# Reading mutations in a nanobody against a spore coat protein U domain

The target, a spore coat protein U domain-containing protein from Sinimarinibacterium sp. CAU 1509: MACTVLSTSAFSATVTDNLVVNATVVNSCSVTGDTLNFGNVDALTGTTVDVTATISVTCTLGTTYNVQLDQGTYGASVTTRKMQKAASTELLSYHLYTSVLNTTEWGVTNGVDTVAGTGLGIAATPHLVYGSIPAGQEVPAGSYSDTVTITVAY

The starting nanobody: QVQLVESGGGLVQPGGSLRLSCAASGFDIDNYVMGWYRQAPGKQRELVARFLEGLPAYYADSVKGRFTISGDNAKNTVYLQMNSLKPEDTAVYYCNAREVPLRANVRAEHYWGQGTQVTVSS

Predicted structure:
């Protein structure tokens, strides 16, 4: 009686193909403004009043952007911004600058009078707004306000 | 406690040079926006130059290329080097210091010196 040792190798046939999986990650930004509050101002006999505010920008990692400020509601240009007295037509001149030296009016022209940045992902980037009210203005007492639109261009 | 003391003014001929000094006490100049202003008789006080450590200085168009603002932190002193002086540069020159704001919605305090006279005779 011959004893045969059978070794079995099992082969399974397989076929393959590819599933192509795609996604597009888009650039995204958000912005939060704050209130710039000059407080009590002696517009006639006081000195120049300088106060800052913060604009917080959150953009996707590596997204480059520019922060633009418009001329506000009552200004004729970004260099002639005005606040208006409540329930009145009286106007108080003020400025918003891009830097602590108070030399460049913050405007809407990228590469000229805007503030650039690069997104950090989930971390917000603070940008200071340097507000200034010049001395020597002949305006009546009262509450003055303006609204400036912030645009993040990316 | 904050004090600014200007010196170095005087009488000079057109084309001459002067260096103004502003010695500061009560704060460190490298933490403040330092500036020079001038006021001619019958005119409003005007900005001449501004300086903050680490930033390019600002100059009024009328003085660009002729005046230089600088600081010496060891002496806590700001200088205005004035070259190629003209009769229209005749004024009282004032040193100014403005706080660099550390928080939003806090008023930056301003401090002024007493001024130093510069006269450019014709």

The site combines a target strand, Val49 to Thr54, with loops around Asn37 and Leu101. Numbering is sequential along each chain, and all mutations are in the binder. Effects on binding are judged from modelled complexes, so structures and outcomes alike are computed, not measured.

## L55A/R107K

Q: How does L55A/R107K, spanning CDR2 and CDR3, compare with the start?

A: It underperforms in silico. Binder Leu55 packed on target Leu101, while Arg107 hydrogen-bonded to the backbone of target Phe38 and Asn40. Shorter side chains may lose these holds, but the variant has no reliable pose to show it.

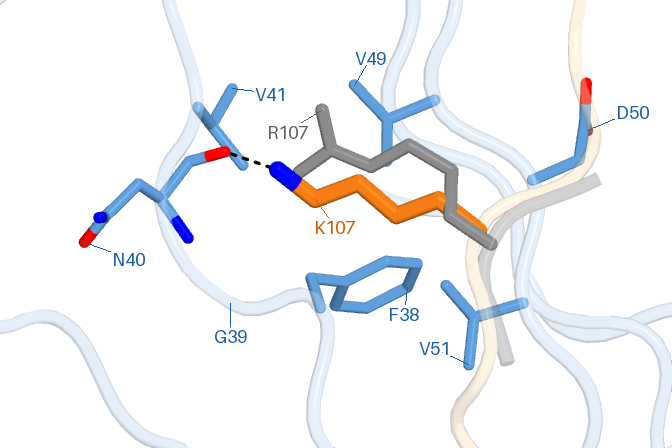
R107K near target Phe38 and Asn40, with the old side chain gray, the new one orange and target residues blue. Each close-up shows one of several predicted models, with close polar atoms joined by dashes; some don't hold up in repeat predictions, and the text doesn't count them.

## A104K/N105Y

Q: What does A104K/N105Y do in CDR3?

A: The variant underperforms badly in silico, and its placement is uncertain. Binder Ala104 rested on target Ala53, and Asn105 hydrogen-bonded to the backbone of target Thr35, Asn37 and Thr52. Either larger replacement could crowd this region.

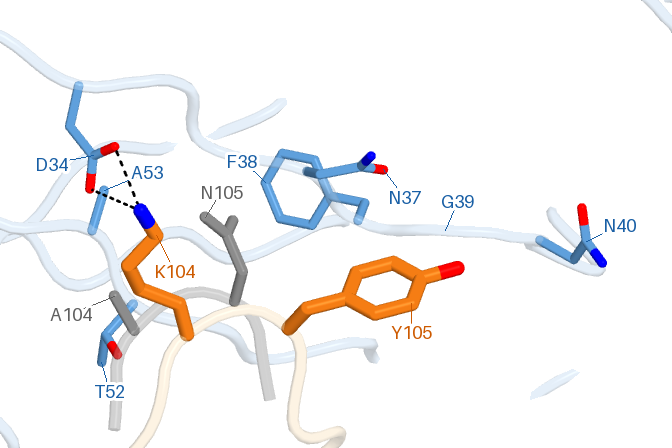
A104K/N105Y near target Asn37, Thr52 and Ala53.

## F51V

Q: Does F51V in CDR2 matter?

A: It ties with the running best in silico and is not kept. Either side chain only grazes target Leu101. Packing between binder Val100 and target Val100 disappears at no evident cost.

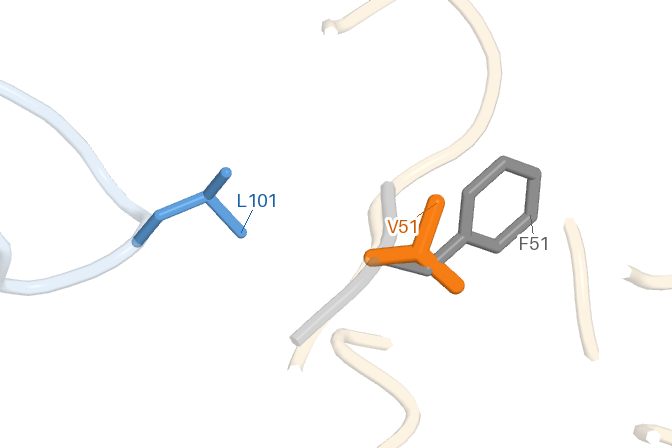
F51V beside target Leu101.

## N105D

Q: How does N105D fare in CDR3?

A: In silico it underperforms, with no dependable pose. Aspartate matches asparagine in size but is charged and lacks the amide hydrogens, so it probably cannot replace the bonds to the backbone of target Thr35 and Asn37.

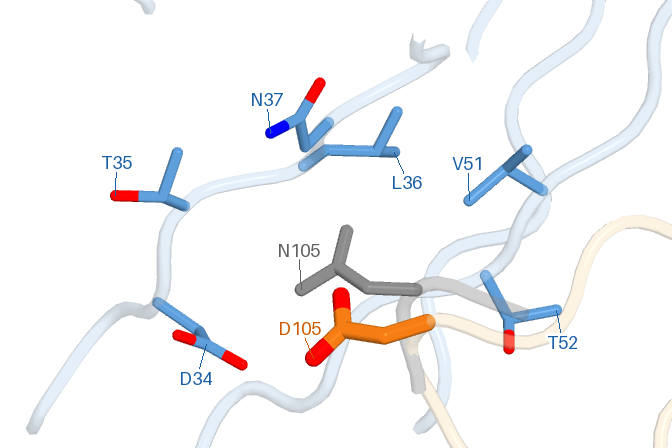
N105D near target Thr35 and Asn37.

## A104P/R107P

Q: What follows from A104P/R107P in CDR3?

A: The variant draws level in silico and is set aside. Binder Pro107 gives up arginine's hydrogen bonds but packs on target Val51 as well as Val49, which may compensate. Pro104 only brushes target Thr52, and binder Arg103 loses its backbone bond to that residue.

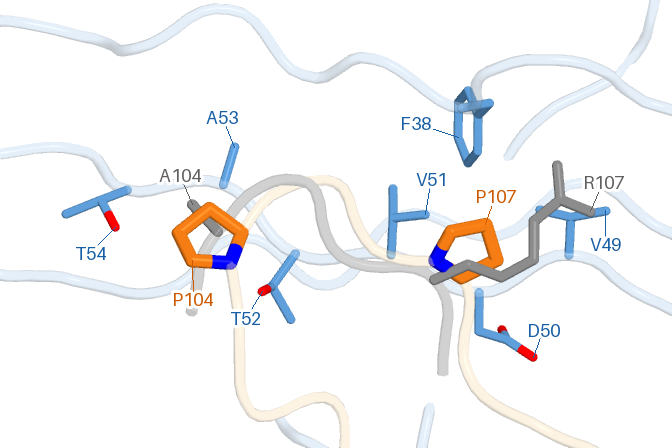
A104P/R107P near target Val49, Val51 and Thr52.

## L52W/R98A

Q: How does L52W/R98A, in CDR2 and CDR3, perform?

A: It underperforms in silico and cannot be placed reliably. Binder Leu52 packed on target Val100, while Arg98 bonded to that residue's backbone and formed a salt bridge with target Asp50. Alanine cannot do arginine's work, though tryptophan's bulk may also hurt.

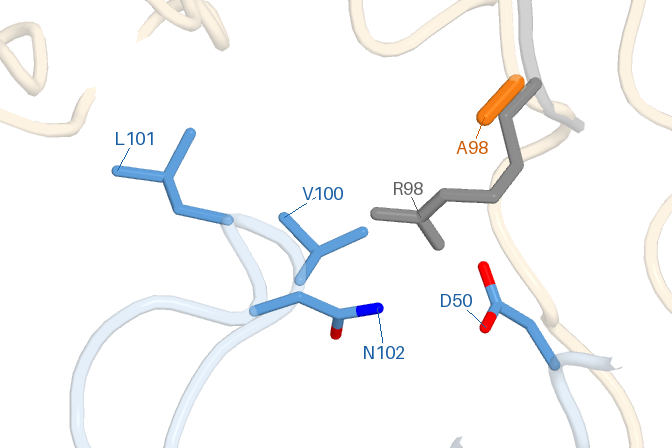
R98A near target Asp50 and Val100.

## R107Q

Q: What is the effect of R107Q in CDR3?

A: It outperforms the start in silico and becomes the running best. Glutamine keeps the bonds to the backbone of target Phe38 and Asn40 and packs on Val51 as well as Val49. A neutral amide may suit these greasy neighbours better. Binder His110 gains a bond to target Thr48's backbone, while packing on target Val100 and Ala53 fades.

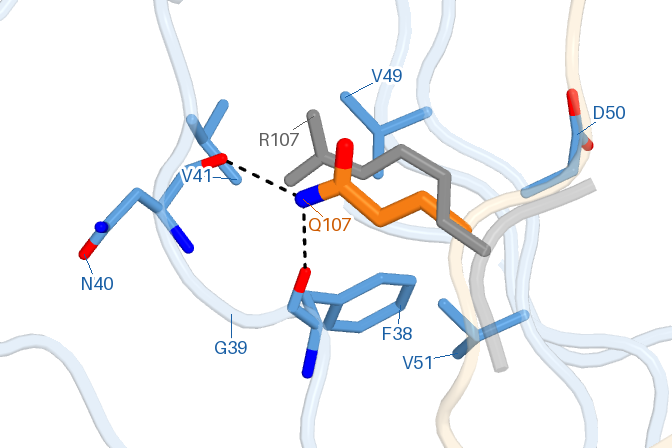
R107Q among target Phe38, Asn40, Val49 and Val51.

## Y58H/A104L

Q: How does Y58H/A104L, in CDR2 and CDR3, compare?

A: This variant outperforms the running best in silico, and both mutations carry forward. Binder His58 packs on target Thr103 as tyrosine did. Leu104 covers target Thr52, Ala53 and Thr54, where alanine made only slight contact, although binder Asn105 stops packing on target Leu36. The added nonpolar coverage is a plausible cause, but neither mutation is tested alone.

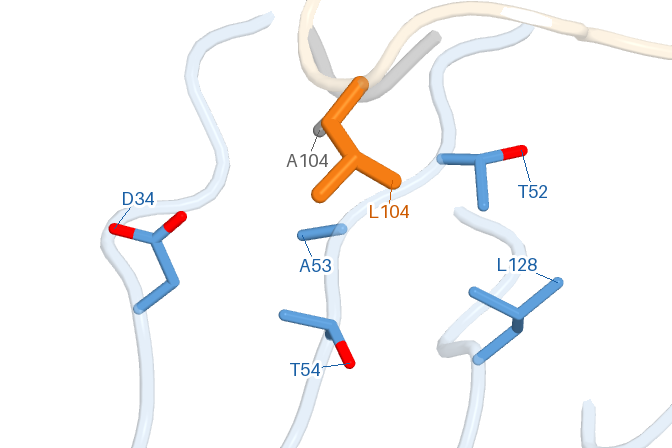
A104L beside target Thr52, Ala53 and Thr54.

## P56E

Q: What does P56E do in CDR2?

A: It matches the running best in silico and is not adopted. Proline and glutamate both just skim target Leu101, so the new charge probably has little to engage.

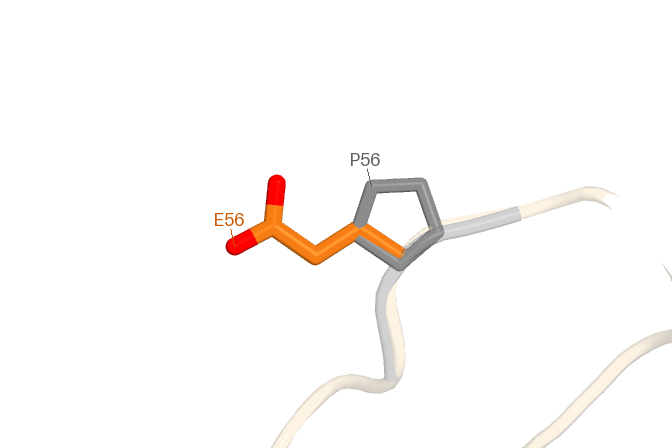
P56E, with no target residue close enough to draw.

## R50Y/F51A

Q: How does CDR2 respond to R50Y/F51A?

A: The variant underperforms by a wide margin in silico. Binder Tyr50 keeps arginine's contacts with target Leu101 and adds others with Asn102 and Thr103, while position 51 remains marginal. These contacts do not explain the drop.

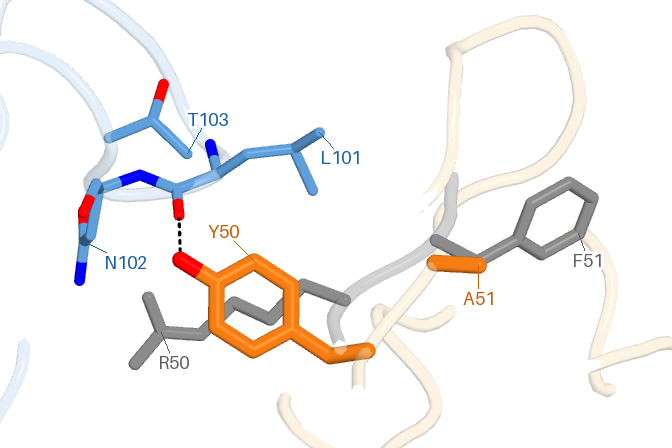
R50Y/F51A near target Leu101, Asn102 and Thr103.

## P56E/N105R

Q: What comes of P56E/N105R, in CDR2 and CDR3?

A: In silico it underperforms severely, with no trustworthy pose. P56E alone made no difference, which points to N105R. Arginine is probably too long to reproduce asparagine's bonds to the backbone of target Thr35 and Asn37.

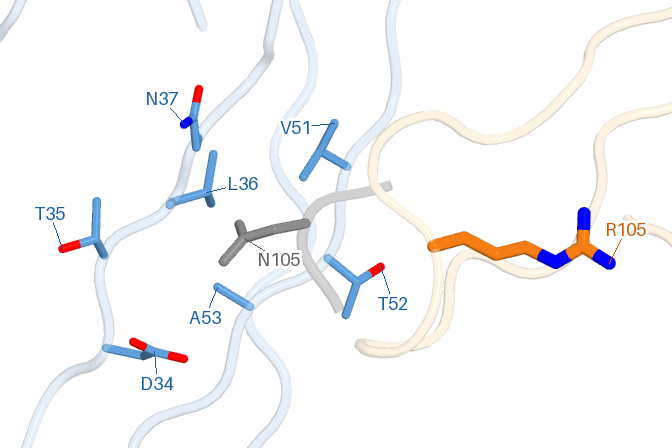
N105R, laid onto the earlier design's pose, near target Thr35 and Asn37.

## R98Y/L104Q

Q: How does R98Y/L104Q fare in CDR3?

A: It underperforms heavily in silico. Binder Tyr98 still bonds to target Val100's backbone but loses the salt bridge and packing with Asp50. Gln104 trades leucine's broad packing for hydrogen bonds to target Thr54, and binder Arg50 loses its bond to target Leu101. Any of these losses could contribute.

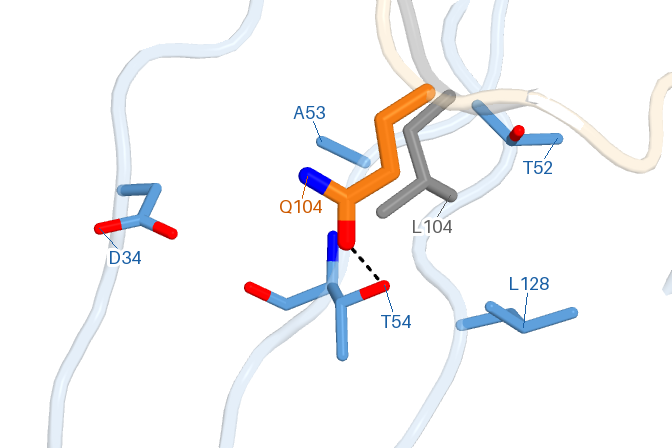
L104Q beside target Thr52, Ala53 and Thr54.

## A108G

Q: Does A108G in CDR3 make a difference?

A: The variant underperforms in silico. Glycine keeps the backbone bond with target Asp50 but no longer packs on it. The missing methyl and a looser backbone may outweigh contacts gained elsewhere.

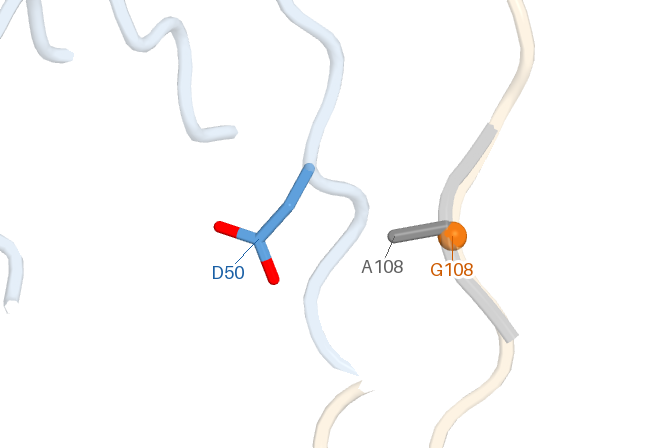
A108G beside target Asp50.

## H58S/V106Y

Q: What happens with H58S/V106Y, in CDR2 and CDR3?

A: The pair underperforms in silico. Binder Ser58 hardly reaches target Thr103, where histidine packed, and Tyr106 stays as peripheral to target Asp50 and Val51 as valine was. Losing the ring at 58 is a possible cause, though it is not isolated.

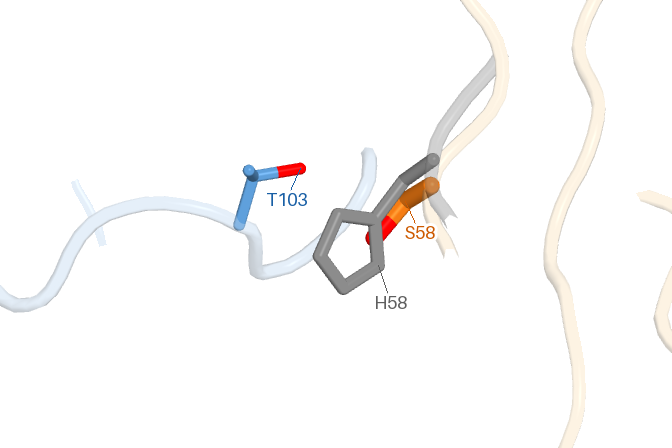
H58S beside target Thr103.

## R98K

Q: How does R98K perform in CDR3?

A: It underperforms in silico. Lysine retains the salt bridge and packing with target Asp50 and the bond to target Val100's backbone, so the contacts leave this unexplained. Arginine's broad, flat head may offer better geometry.

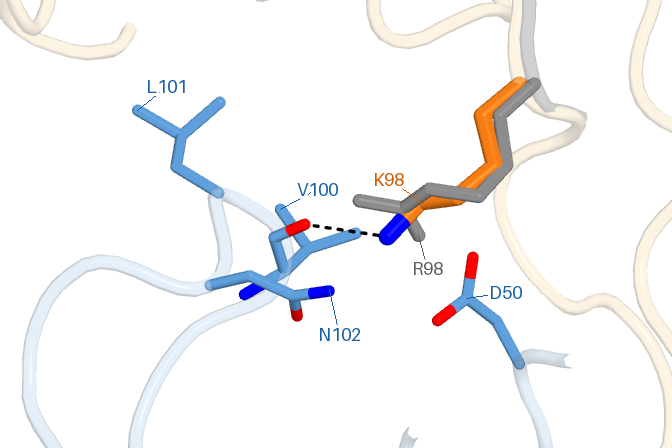
R98K near target Asp50 and Val100.

## P56E/L102I

Q: What does P56E/L102I do across CDR2 and CDR3?

A: It outperforms the running best in silico, and both mutations are kept. Binder Glu56 only skims target Leu101, and neither leucine nor isoleucine at 102 touches the target steadily. Since P56E alone tied, L102I or the combination seems responsible, though the contacts do not show why.

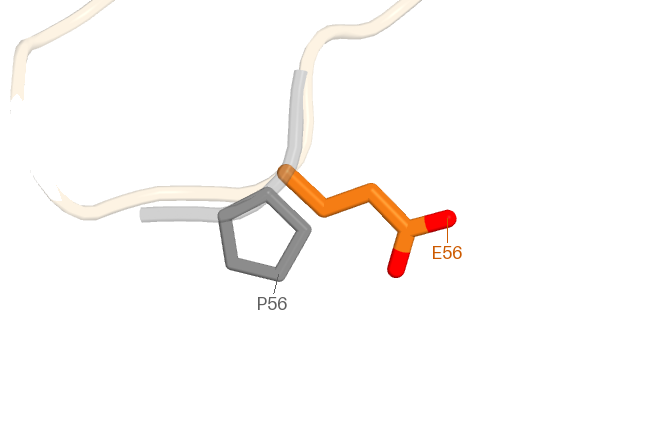
P56E, with no target residue near enough to show.

## The resulting design

The overall best carries P56E/Y58H/L102I/A104L/R107Q and far outperforms the start in silico, with a confidently predicted interface.

Its sequence: QVQLVESGGGLVQPGGSLRLSCAASGFDIDNYVMGWYRQAPGKQRELVARFLEGLEAHYADSVKGRFTISGDNAKNTVYLQMNSLKPEDTAVYYCNAREVPIRLNVQAEHYWGQGTQVTVSS

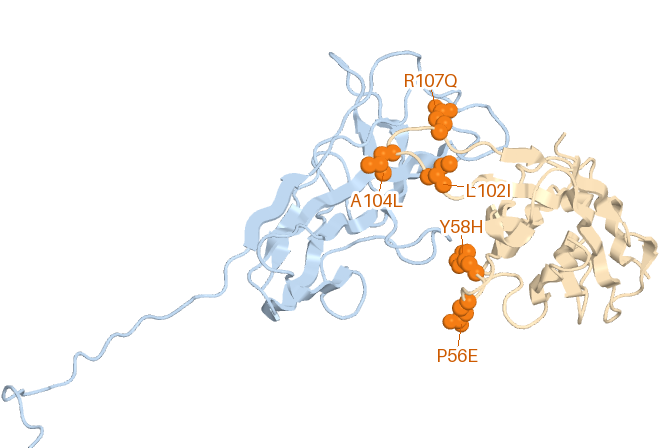
The final complex, with the target pale blue, the binder pale orange and side chains that differ from the start as orange spheres.

## What this target wants

The predictions favor a CDR3 lying along the target's strand, with binder Asn105 and Ala108 pairing with the backbone of target Thr52 and Asp50. Neutral amides at binder 105 and 107 suit the loop backbone from target Thr35 to Asn40, and leucine at 104 appears to suit target Thr52 to Thr54. Binder Arg98 links target Asp50 and Val100, while His110 bonds to target Thr47, Thr48 and Asp50. In CDR2, Arg50 and Leu55 cover target Leu101, and a ring at 58 meets target Thr103.

The predictions disfavor charge or bulk at binder 105, glycine at 108 and replacing Arg98, even with lysine. Lysine or glutamine at 104, tyrosine at 50 and serine at 58 are also suspect, though each appears only alongside another mutation.